# Substitutions in a minibinder against mycofactocin system creatininase

The target was mycofactocin system creatininase from Actinomycetota.

Target sequence: MASTDITVRDFTVVAVPLGSCEQHGPHLPLGTDSIIAEYLCQQLASQLDLIVVAPTIAISASGEHAGFAGTLSIGTEALSTVLTELVRSADWADAVIFINGHGGNAEAVTRALRTAKLEGRKAFAWWPSLSDADAHAGFAETSMMLAIAPHLVDMSRAQKGNTASLAELAPVLRAEGVIGVSANGILGDPRQANAQQGLEYLDQLQRSLSQFFSEHCVPALKP

Starting binder sequence: MFMNRDNLYYQGLRFVDRIAEGFDKDETIERIEQFLYSLYDMEAFESKEELEELIAEVKEELNKR

Predicted complex (target, then binder):
Amino acid sequence: MASTDITVRDFTVVAVPLGSCEQHGPHLPLGTDSIIAEYLCQQLASQLDLIVVAPTIAISASGEHAGFAGTLSIGTEALSTVLTELVRSADWADAVIFINGHGGNAEAVTRALRTAKLEGRKAFAWWPSLSDADAHAGFAETSMMLAIAPHLVDMSRAQKGNTASLAELAPVLRAEGVIGVSANGILGDPRQANAQQGLEYLDQLQRSLSQFFSEHCVPALKP
Amino acid sequence: MFMNRDNLYYQGLRFVDRIAEGFDKDETIERIEQFLYSLYDMEAFESKEELEELIAEVKEELNKR
Repeated sequence: MASTDITVRDFTVVAVPLGSCEQHGPHLPLGTDSIIAEYLCQQLASQLDLIVVAPTIAISASGEHAGFAGTLSIGTEALSTVLTELVRSADWADAVIFINGHGGNAEAVTRALRTAKLEGRKAFAWWPSLSDADAHAGFAETSMMLAIAPHLVDMSRAQKGNTASLAELAPVLRAEGVIGVSANGILGDPRQANAQQGLEYLDQLQRSLSQFFSEHCVPALKP
Repeated sequence: MFMNRDNLYYQGLRFVDRIAEGFDKDETIERIEQFLYSLYDMEAFESKEELEELIAEVKEELNKR
């Protein structure tokens, strides 16, 4: 897509895939959150001509995964600055929407949205919600990755992780990070993950995102 | 990682851990509420009542500090 393809549009919303670079157990790639966020952004753009998908933010705030090889984090403060500057740079568009694929980014996203609002800019965020999903690198994420990018999943290495509830794990998780509660980095059990369930999760999330966009973002674009 | 009630509770407590020493109690409470309502607006909850219960739980943990 060239710059001149954008300038002929009546309305433009920039969808930014916000991922991470962090451990996801021995069976999933470091870019799992980024791949899922990219997929959801591309699905939204396939349905709506006004959506332009930005390059992915693939290194974000993953400090809770410190101690695992391959994890990279720029921290919450730096990420918030990056997101804020991205919104400021996009005044040629009518809005920015962040598609957040990683829970550790939550504070940075909320701060960037608040700054954008105070500056009179239109920015939104959406974070996938699955009420019964395991917390990290478990059945849900592995199933979705088997549907999106099966060649990046090694099910022969899938292992049971810590299946205790996140509420039970919270004291140690807050003090020590994931390494304090799970030696293999998994919070859940990916061993029964499958592509069909992944497609069902992705379809549910795609419908939820489309509904969020039409209910919250589209009305804000109208004069 | 996906948003649900347990993850929101965990994220709320992480937020408290990060900010509670930098602000007075009333300002800390205000920032916690703003943070959790912002997450609610990102489709994090199906019920405002459940979010308000969660906010009360996070505030109770702040009061133990």

All structures and binding outcomes described here were predicted by computer rather than measured.

## Step 1: Histidine in place of Phe35

Histidine in place of the binder's Phe35 was predicted to leave it less able to bind the target. From the second helix, both rings rested against target Ala106, Glu107 and Thr110, and histidine added a hydrogen bond to Thr110. That bond perhaps did not repay the cost of burying a more polar ring. The starting design remained the current lead.

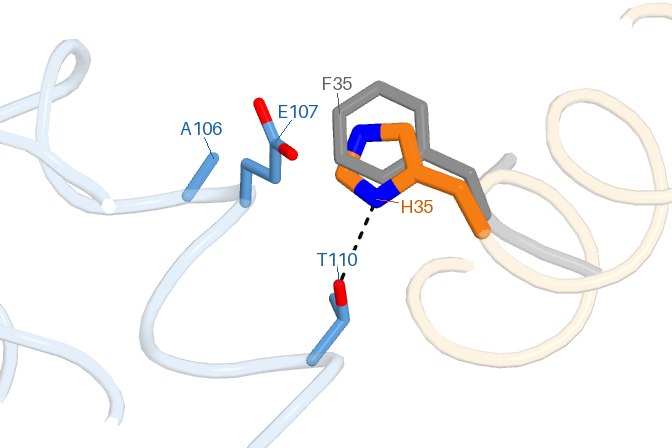
Histidine in place of Phe35, with the old side chain gray, the new one orange, and target Ala106, Glu107 and Thr110 blue. Each close-up shows one of several predicted models, with close polar atoms joined by dashes; the description keeps to bonds found in a majority of the models.

## Step 2: Lysine in place of Gln34

When lysine in place of Gln34 was modeled, the complex was greatly destabilized. The glutamine, on the binder's second helix, had only grazed target Arg114. Lysine set a positive charge beside that arginine, making repulsion a likely cause, and binder Arg18 also lost its salt bridge to target Glu77. The substitution was discarded.

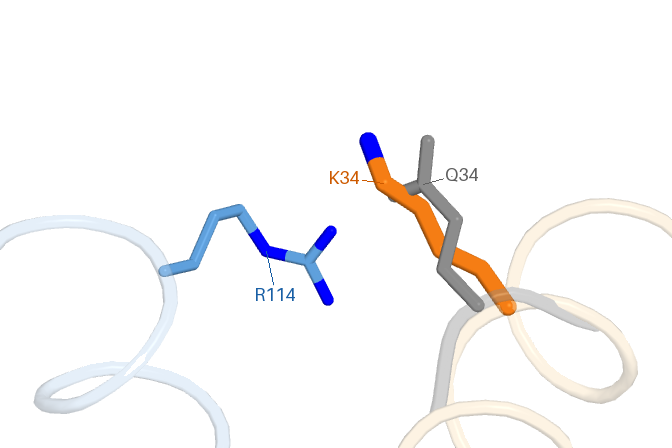
Lysine in place of Gln34, beside target Arg114.

## Step 3: Leucine in place of Asn7

Introduced into the binder's first helix, leucine in place of Asn7 impaired predicted binding. Asparagine had lain against target Leu166; leucine kept that contact and also reached target Trp127. Added hydrophobic contact would ordinarily help, so the contacts did not explain the decline. Asn7 stayed.

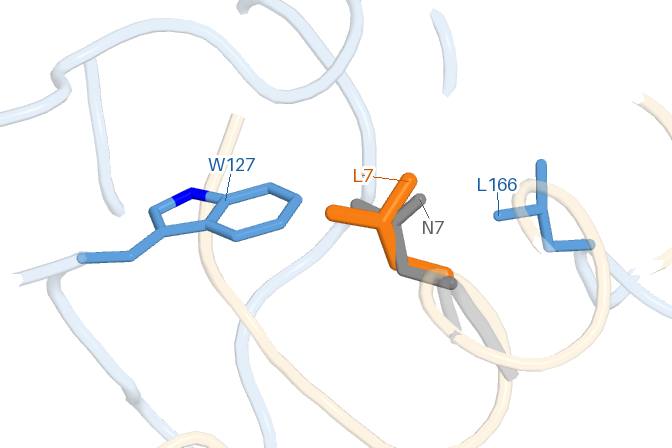
Leucine in place of Asn7, with target Trp127 and Leu166.

## Step 4: Tyrosine in place of Asn4, glutamate in place of Phe15

The binder with tyrosine in place of Asn4 and glutamate in place of Phe15 was predicted to fall far short of the current lead. Asn4, in the N-terminal loop, had touched target Ser131, while Phe15, in the first helix, had leaned on target Glu107. The variant could not be placed reliably on the target and was dropped. A carboxylate facing Glu107 might have been repelled, but neither substitution was tested alone.

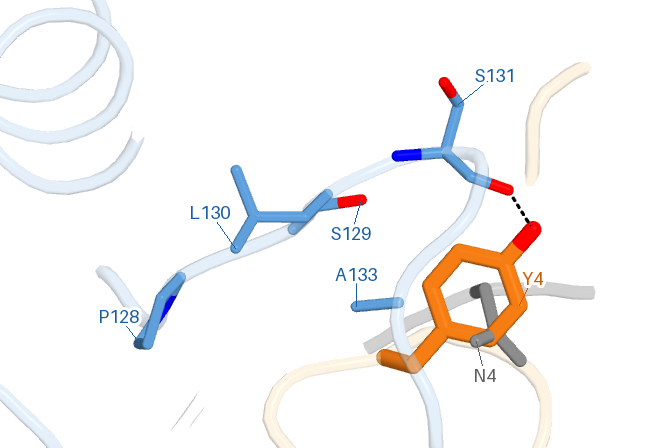
Tyrosine in place of Asn4, with target Pro128, Ser129, Leu130, Ser131 and Ala133.

## Step 5: Tyrosine in place of Gln11, valine in place of Glu43

Tyrosine in place of Gln11, together with valine in place of Glu43, was predicted to weaken binding. In the first helix, tyrosine exchanged a hydrogen bond to the backbone of target Gly103 for packing against Gly103 and Trp127. In the loop after the second helix, valine met target Trp127 but gave up glutamate's contacts with Trp126 and Phe212. Either loss could have outweighed a new backbone hydrogen bond between binder Met42 and target Trp127. Neither substitution was kept.

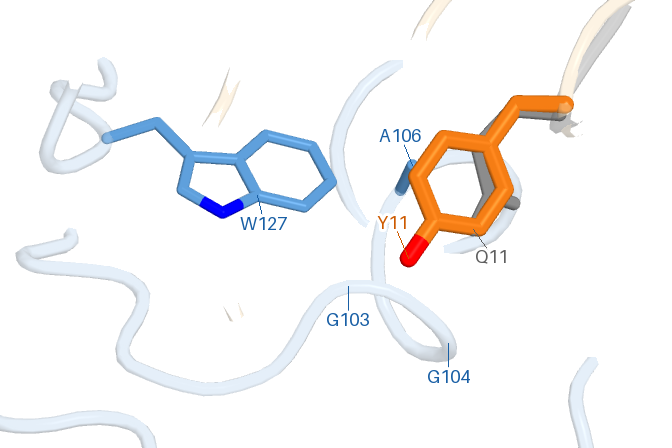
Tyrosine in place of Gln11, near target Gly103, Gly104, Ala106 and Trp127.

## Step 6: Tyrosine in place of Met42

With tyrosine in place of Met42, computed affinity was greatly diminished relative to the current lead. Methionine, at the end of the binder's second helix, had nestled against target Val109 and Ala125. Tyrosine left Val109, spread over Ala125, Trp126, Trp127 and Phe212, and hydrogen-bonded to the target backbone. Meanwhile, binder Gln11, Phe35 and Ser38 lost contacts, suggesting that the ring fitted only by shifting the binder. It was not retained.

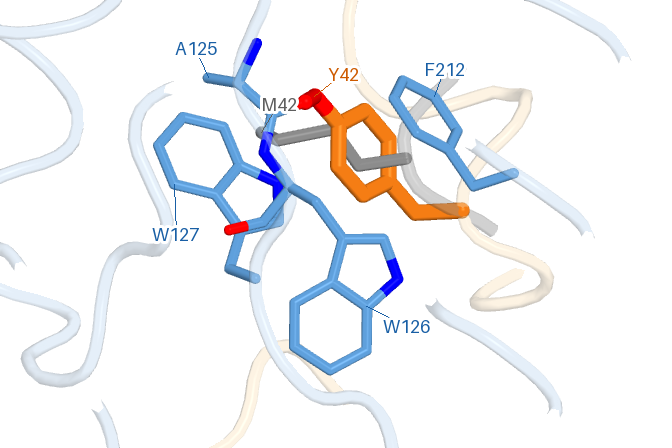
Tyrosine in place of Met42, with target Ala125, Trp126, Trp127 and Phe212 and the old binder laid onto the new pose.

## Step 7: Isoleucine in place of Leu13, methionine in place of Arg14

Isoleucine in place of Leu13 and methionine in place of Arg14 were expected to leave the binder far less able to bind. On the first helix, Leu13 had rested on target Arg174, and Arg14 had formed a salt bridge with target Glu64. No dependable arrangement of the complex emerged, and the pair was rejected. Neutral methionine could not have preserved the bridge, although isoleucine, which branches close to the backbone, may also have contributed.

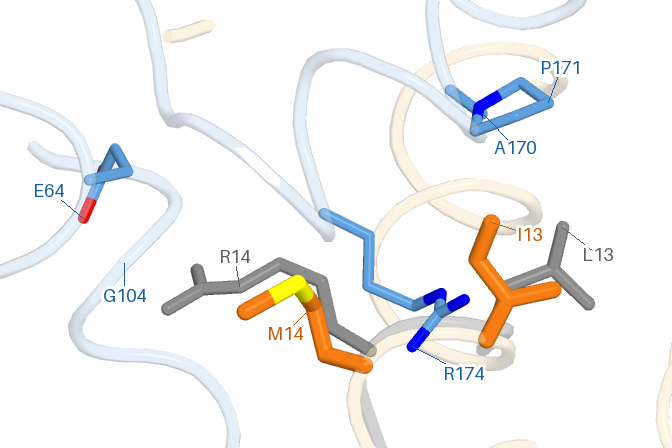
Isoleucine in place of Leu13 and methionine in place of Arg14, with target residues including Glu64 and Arg174.

## Step 8: Glutamate in place of Asp17, tyrosine in place of Arg18

When glutamate in place of Asp17 and tyrosine in place of Arg18 were modeled, the complex was severely destabilized. Both original residues had made salt bridges from the binder's first helix, Asp17 to target Arg174 and Arg18 to target Glu77 and Glu107. The variant's position was too uncertain to assign contacts. Glutamate conserved a charge whereas tyrosine removed one, making tyrosine the likelier, though unproven, cause. The current lead stood.

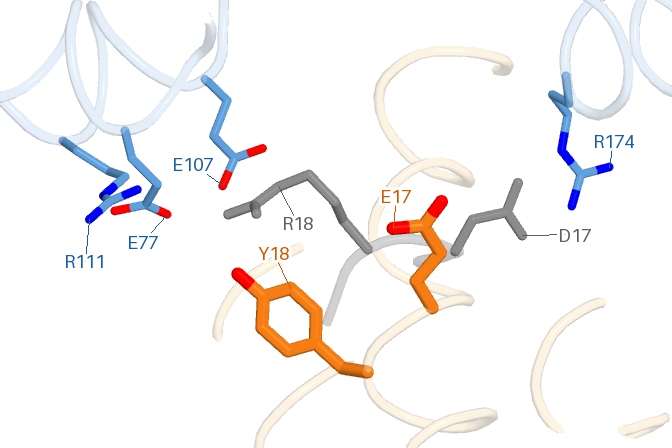
Glutamate in place of Asp17 and tyrosine in place of Arg18, laid onto the earlier pose with target Glu77, Glu107, Arg111 and Arg174.

## Step 9: Tyrosine in place of Phe15, arginine in place of Met42

Introduced together, tyrosine in place of Phe15 and arginine in place of Met42 had essentially no effect on predicted binding. Tyrosine lay against target Glu107, as phenylalanine had. Arginine gave up methionine's contacts with target Val109 and Ala125 and found no lasting partner. Methionine's packing therefore seemed dispensable, unless the substitutions offset each other. The pair was not carried forward.

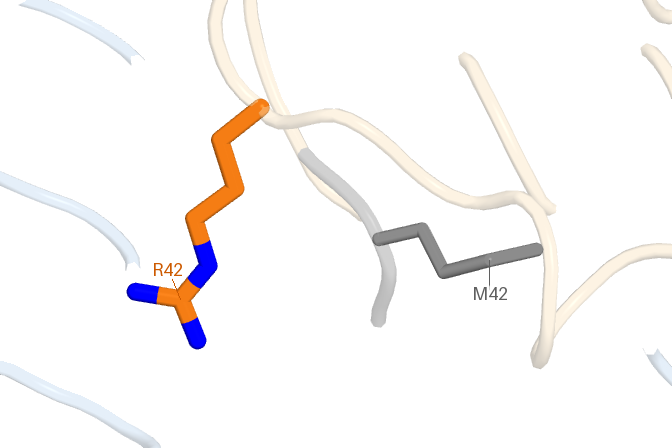
Arginine in place of Met42, with the old binder laid onto the new pose and no target residue near enough to draw.

## Step 10: Asparagine in place of Glu43

The binder with asparagine in place of Glu43 was predicted to outbind the current lead. This loop residue kept its contacts with target Trp126 and Phe212 while adding hydrogen bonds to Ser208 and the backbone of Trp127. The backbone of binder Met42 also bonded to that of target Trp127. A neutral amide, able both to donate and to accept hydrogen bonds, probably suited this aromatic patch better than a carboxylate. The variant became the current lead.

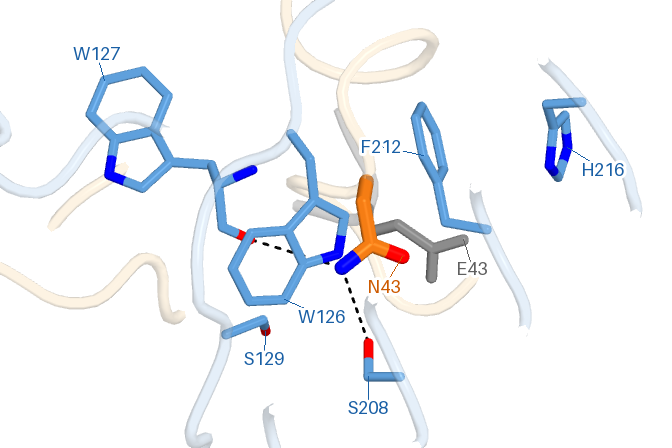
Asparagine in place of Glu43, with target residues including Trp126, Trp127, Ser208 and Phe212.

## Step 11: Tryptophan in place of Met42

Tryptophan in place of Met42 was predicted to weaken binding. In the current lead, methionine touched target Val109, Leu113, Ala125 and Trp127. Tryptophan extended this to Ala106 and Thr110 but forfeited the backbone hydrogen bond to Trp127, while binder Leu39 and Asn43 lost their packing against target Trp127 and Trp126, respectively. As with tyrosine, a large ring appeared to gain contacts at its neighbors' expense, and it was set aside.

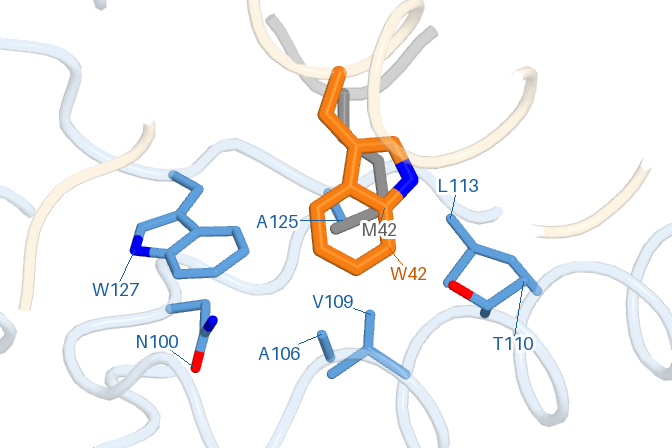
Tryptophan in place of Met42, with target residues including Val109, Leu113, Ala125 and Trp127.

## Step 12: Tyrosine in place of Asn43, arginine in place of Glu46

With tyrosine in place of Asn43 and arginine in place of Glu46, modeled affinity fell far below that of the current lead. Tyrosine lay over target Ala125, Trp126 and Trp127 without asparagine's hydrogen bonds, and the backbone bond from binder Met42 disappeared too. Farther along the loop, Glu46 had merely brushed target Ser131, and arginine made no persistent contact. The lost bonds pointed toward position 43, though the effects were not separated. Both substitutions were discarded.

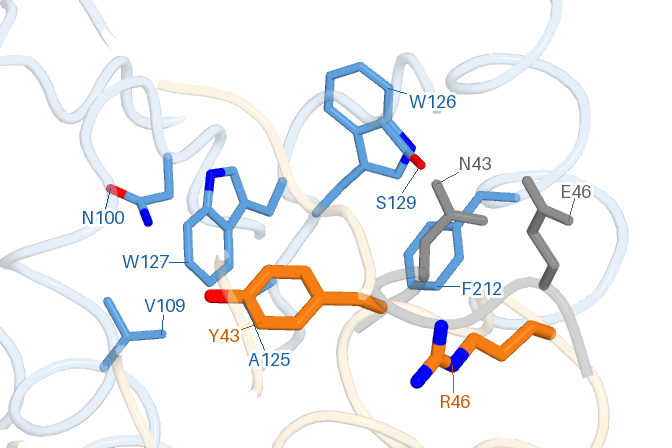
Tyrosine in place of Asn43 and arginine in place of Glu46, with target residues including Ala125, Trp126, Trp127 and Phe212.

## Step 13: Glutamate in place of Gln34, serine in place of Met42

Glutamate in place of Gln34 and serine in place of Met42 were predicted to leave the binder better able to bind. Glutamate turned a glancing contact with target Arg114 into a salt bridge, the converse of the like-charge pairing seen with lysine. Serine shed much of methionine's packing but still touched target Ala125, hydrogen-bonded to its backbone and preserved the backbone bond to Trp127. Binder Ala44 also settled against target Trp127. Either substitution could have supplied the gain, and both joined Asn43 in the current lead.

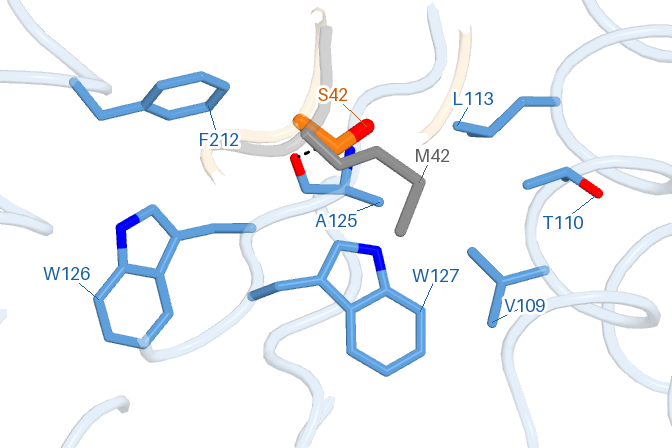
Serine in place of Met42, with target residues including Ala125, Trp126 and Trp127.

## Step 14: Alanine in place of Asn7, lysine in place of Arg18

When alanine in place of Asn7 and lysine in place of Arg18 were modeled, the complex was strongly destabilized. Alanine scarcely reached target Leu166, asparagine's partner. Lysine kept the salt bridge to target Glu107 and hydrogen-bonded to Thr76, but lacked arginine's packing against both. Binder Met1 also withdrew from target Asp33, Ile36 and Gly101. Reduced packing at either substituted site may have been responsible, and the pair was dropped.

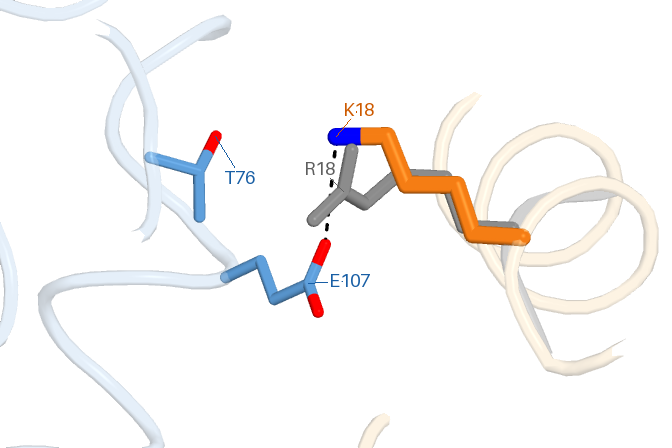
Lysine in place of Arg18, with target Thr76 and Glu107.

## Step 15: Lysine in place of Arg18

Introduced alone, lysine in place of Arg18 sharply impaired predicted binding, so it could have accounted for the preceding result. The salt bridge to target Glu107 survived, but packing against Thr76 and Glu107 vanished, and binder Asn4 lost its hold on target Leu130, Ser131 and Ala133. Arginine's broad, flat guanidinium group apparently offered more than charge, despite lying near target Arg111. Arg18 was retained.

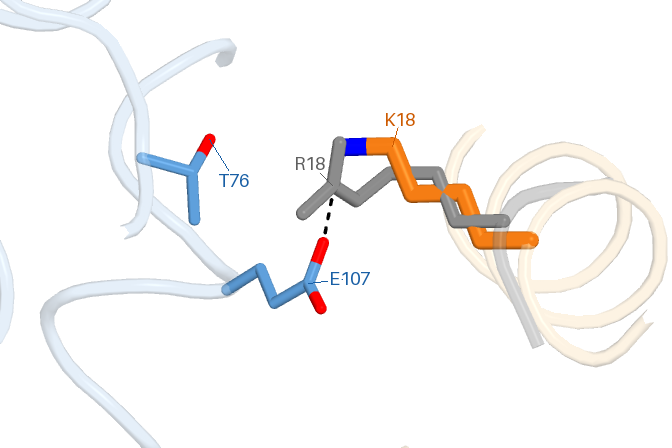
Lysine in place of Arg18, beside target Thr76 and Glu107.

## Step 16: Glutamate in place of Arg31

The binder with glutamate in place of Arg31 was predicted to underperform the current lead by a wide margin. Arginine, on the second helix, had no consistent target partner, whereas glutamate lay against target Arg111 and formed a salt bridge with it. Local contacts thus did not explain the result. Binder Met1 did trade target Asp33, Ile36 and Gly101 for other contacts, possibly signaling a costly rearrangement. Arg31 stayed.

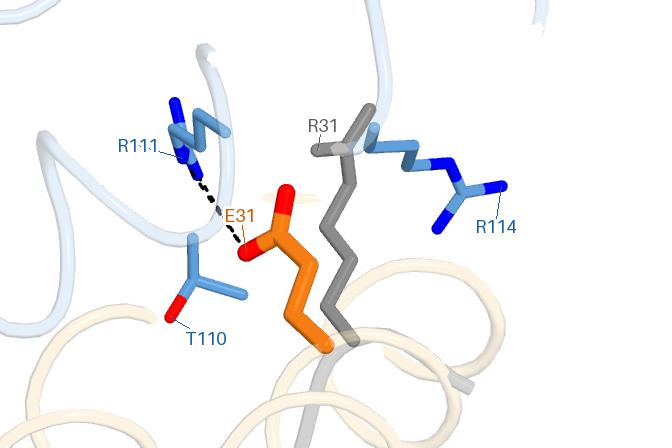
Glutamate in place of Arg31, with target Thr110, Arg111 and Arg114 and the old binder laid onto the new pose.

## Step 17: Phenylalanine in place of Met3

Phenylalanine in place of Met3 was predicted to weaken binding greatly. In the N-terminal loop, it maintained contact with target Trp127 and backbone hydrogen bonds to Pro128 and Ser129, but no longer touched Gly103. Binder Asn43 and Ala44 lost their interactions with target Trp127, suggesting that a rigid ring disturbed a shared site that flexible methionine could fit. The substitution was rejected.

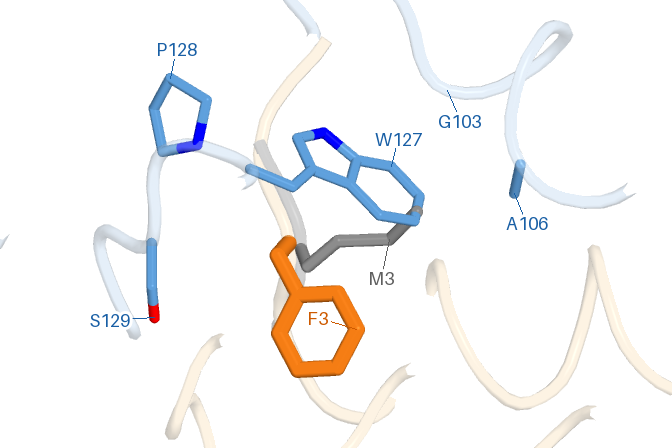
Phenylalanine in place of Met3, with target Gly103, Ala106, Trp127, Pro128 and Ser129.

## Step 18: Glycine in place of Leu13, glutamate in place of Arg31

With glycine in place of Leu13 and glutamate in place of Arg31, computed affinity dropped far below that of the current lead. The binder had no trustworthy placement on the target. Glycine removed the side chain that had met target Arg174 and may have loosened the first helix, but the glutamate had been damaging alone, so glycine's share was unknown. Neither was kept.

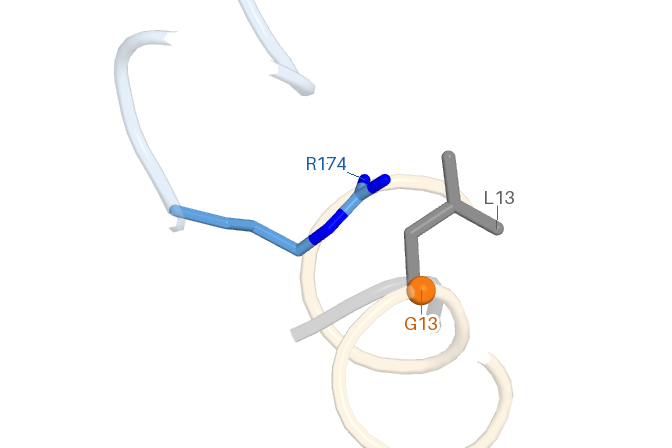
Glycine in place of Leu13, beside target Arg174.

## The resulting design

The best design came from step 13 and carried glutamate in place of Gln34, serine in place of Met42 and asparagine in place of Glu43. It was predicted to bind far better than the starting design, through a confidently modeled interface.

Final binder sequence: MFMNRDNLYYQGLRFVDRIAEGFDKDETIERIEEFLYSLYDSNAFESKEELEELIAEVKEELNKR

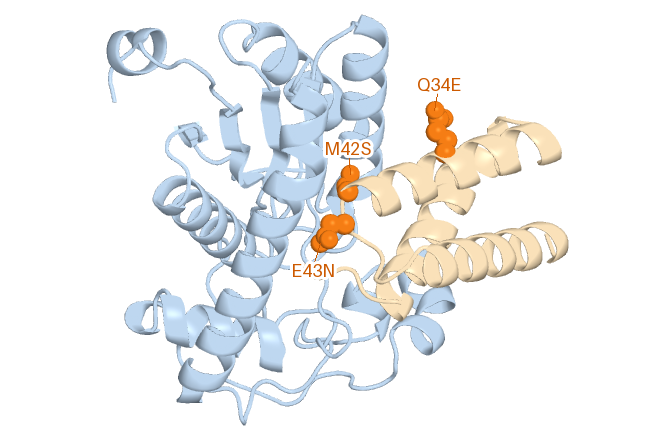
The whole final complex, with the target pale blue, the binder pale orange and the side chains that differ from the start as orange spheres.

## What the predictions favored

At the binder's N-terminus, the predictions favored flexible methionine over phenylalanine at position 3, against target Gly103 and Trp127. Binder Met1, Phe2 and Tyr10 supplied broad packing, though none was varied. Along the first helix, the preferred design paired binder Arg14 with target Glu64, binder Leu13 and Asp17 with target Arg174, and binder Arg18 with target Glu107. Of these, only position 18 was tested alone, and there lysine could not replace arginine. Asparagine was preferred to leucine at position 7.

On the second helix and the following loop, the predictions favored phenylalanine over histidine at 35 and a small hydrogen-bonding amide at 43, beside target Trp127 and Ser208. An acid at 34, facing target Arg114, and a small polar residue at 42 were favored as a pair. The features to avoid were positive charge at 34, glutamate at 31 and bulky aromatic rings at 3 or 42. New local contacts often failed to improve predicted binding when established ones elsewhere were lost.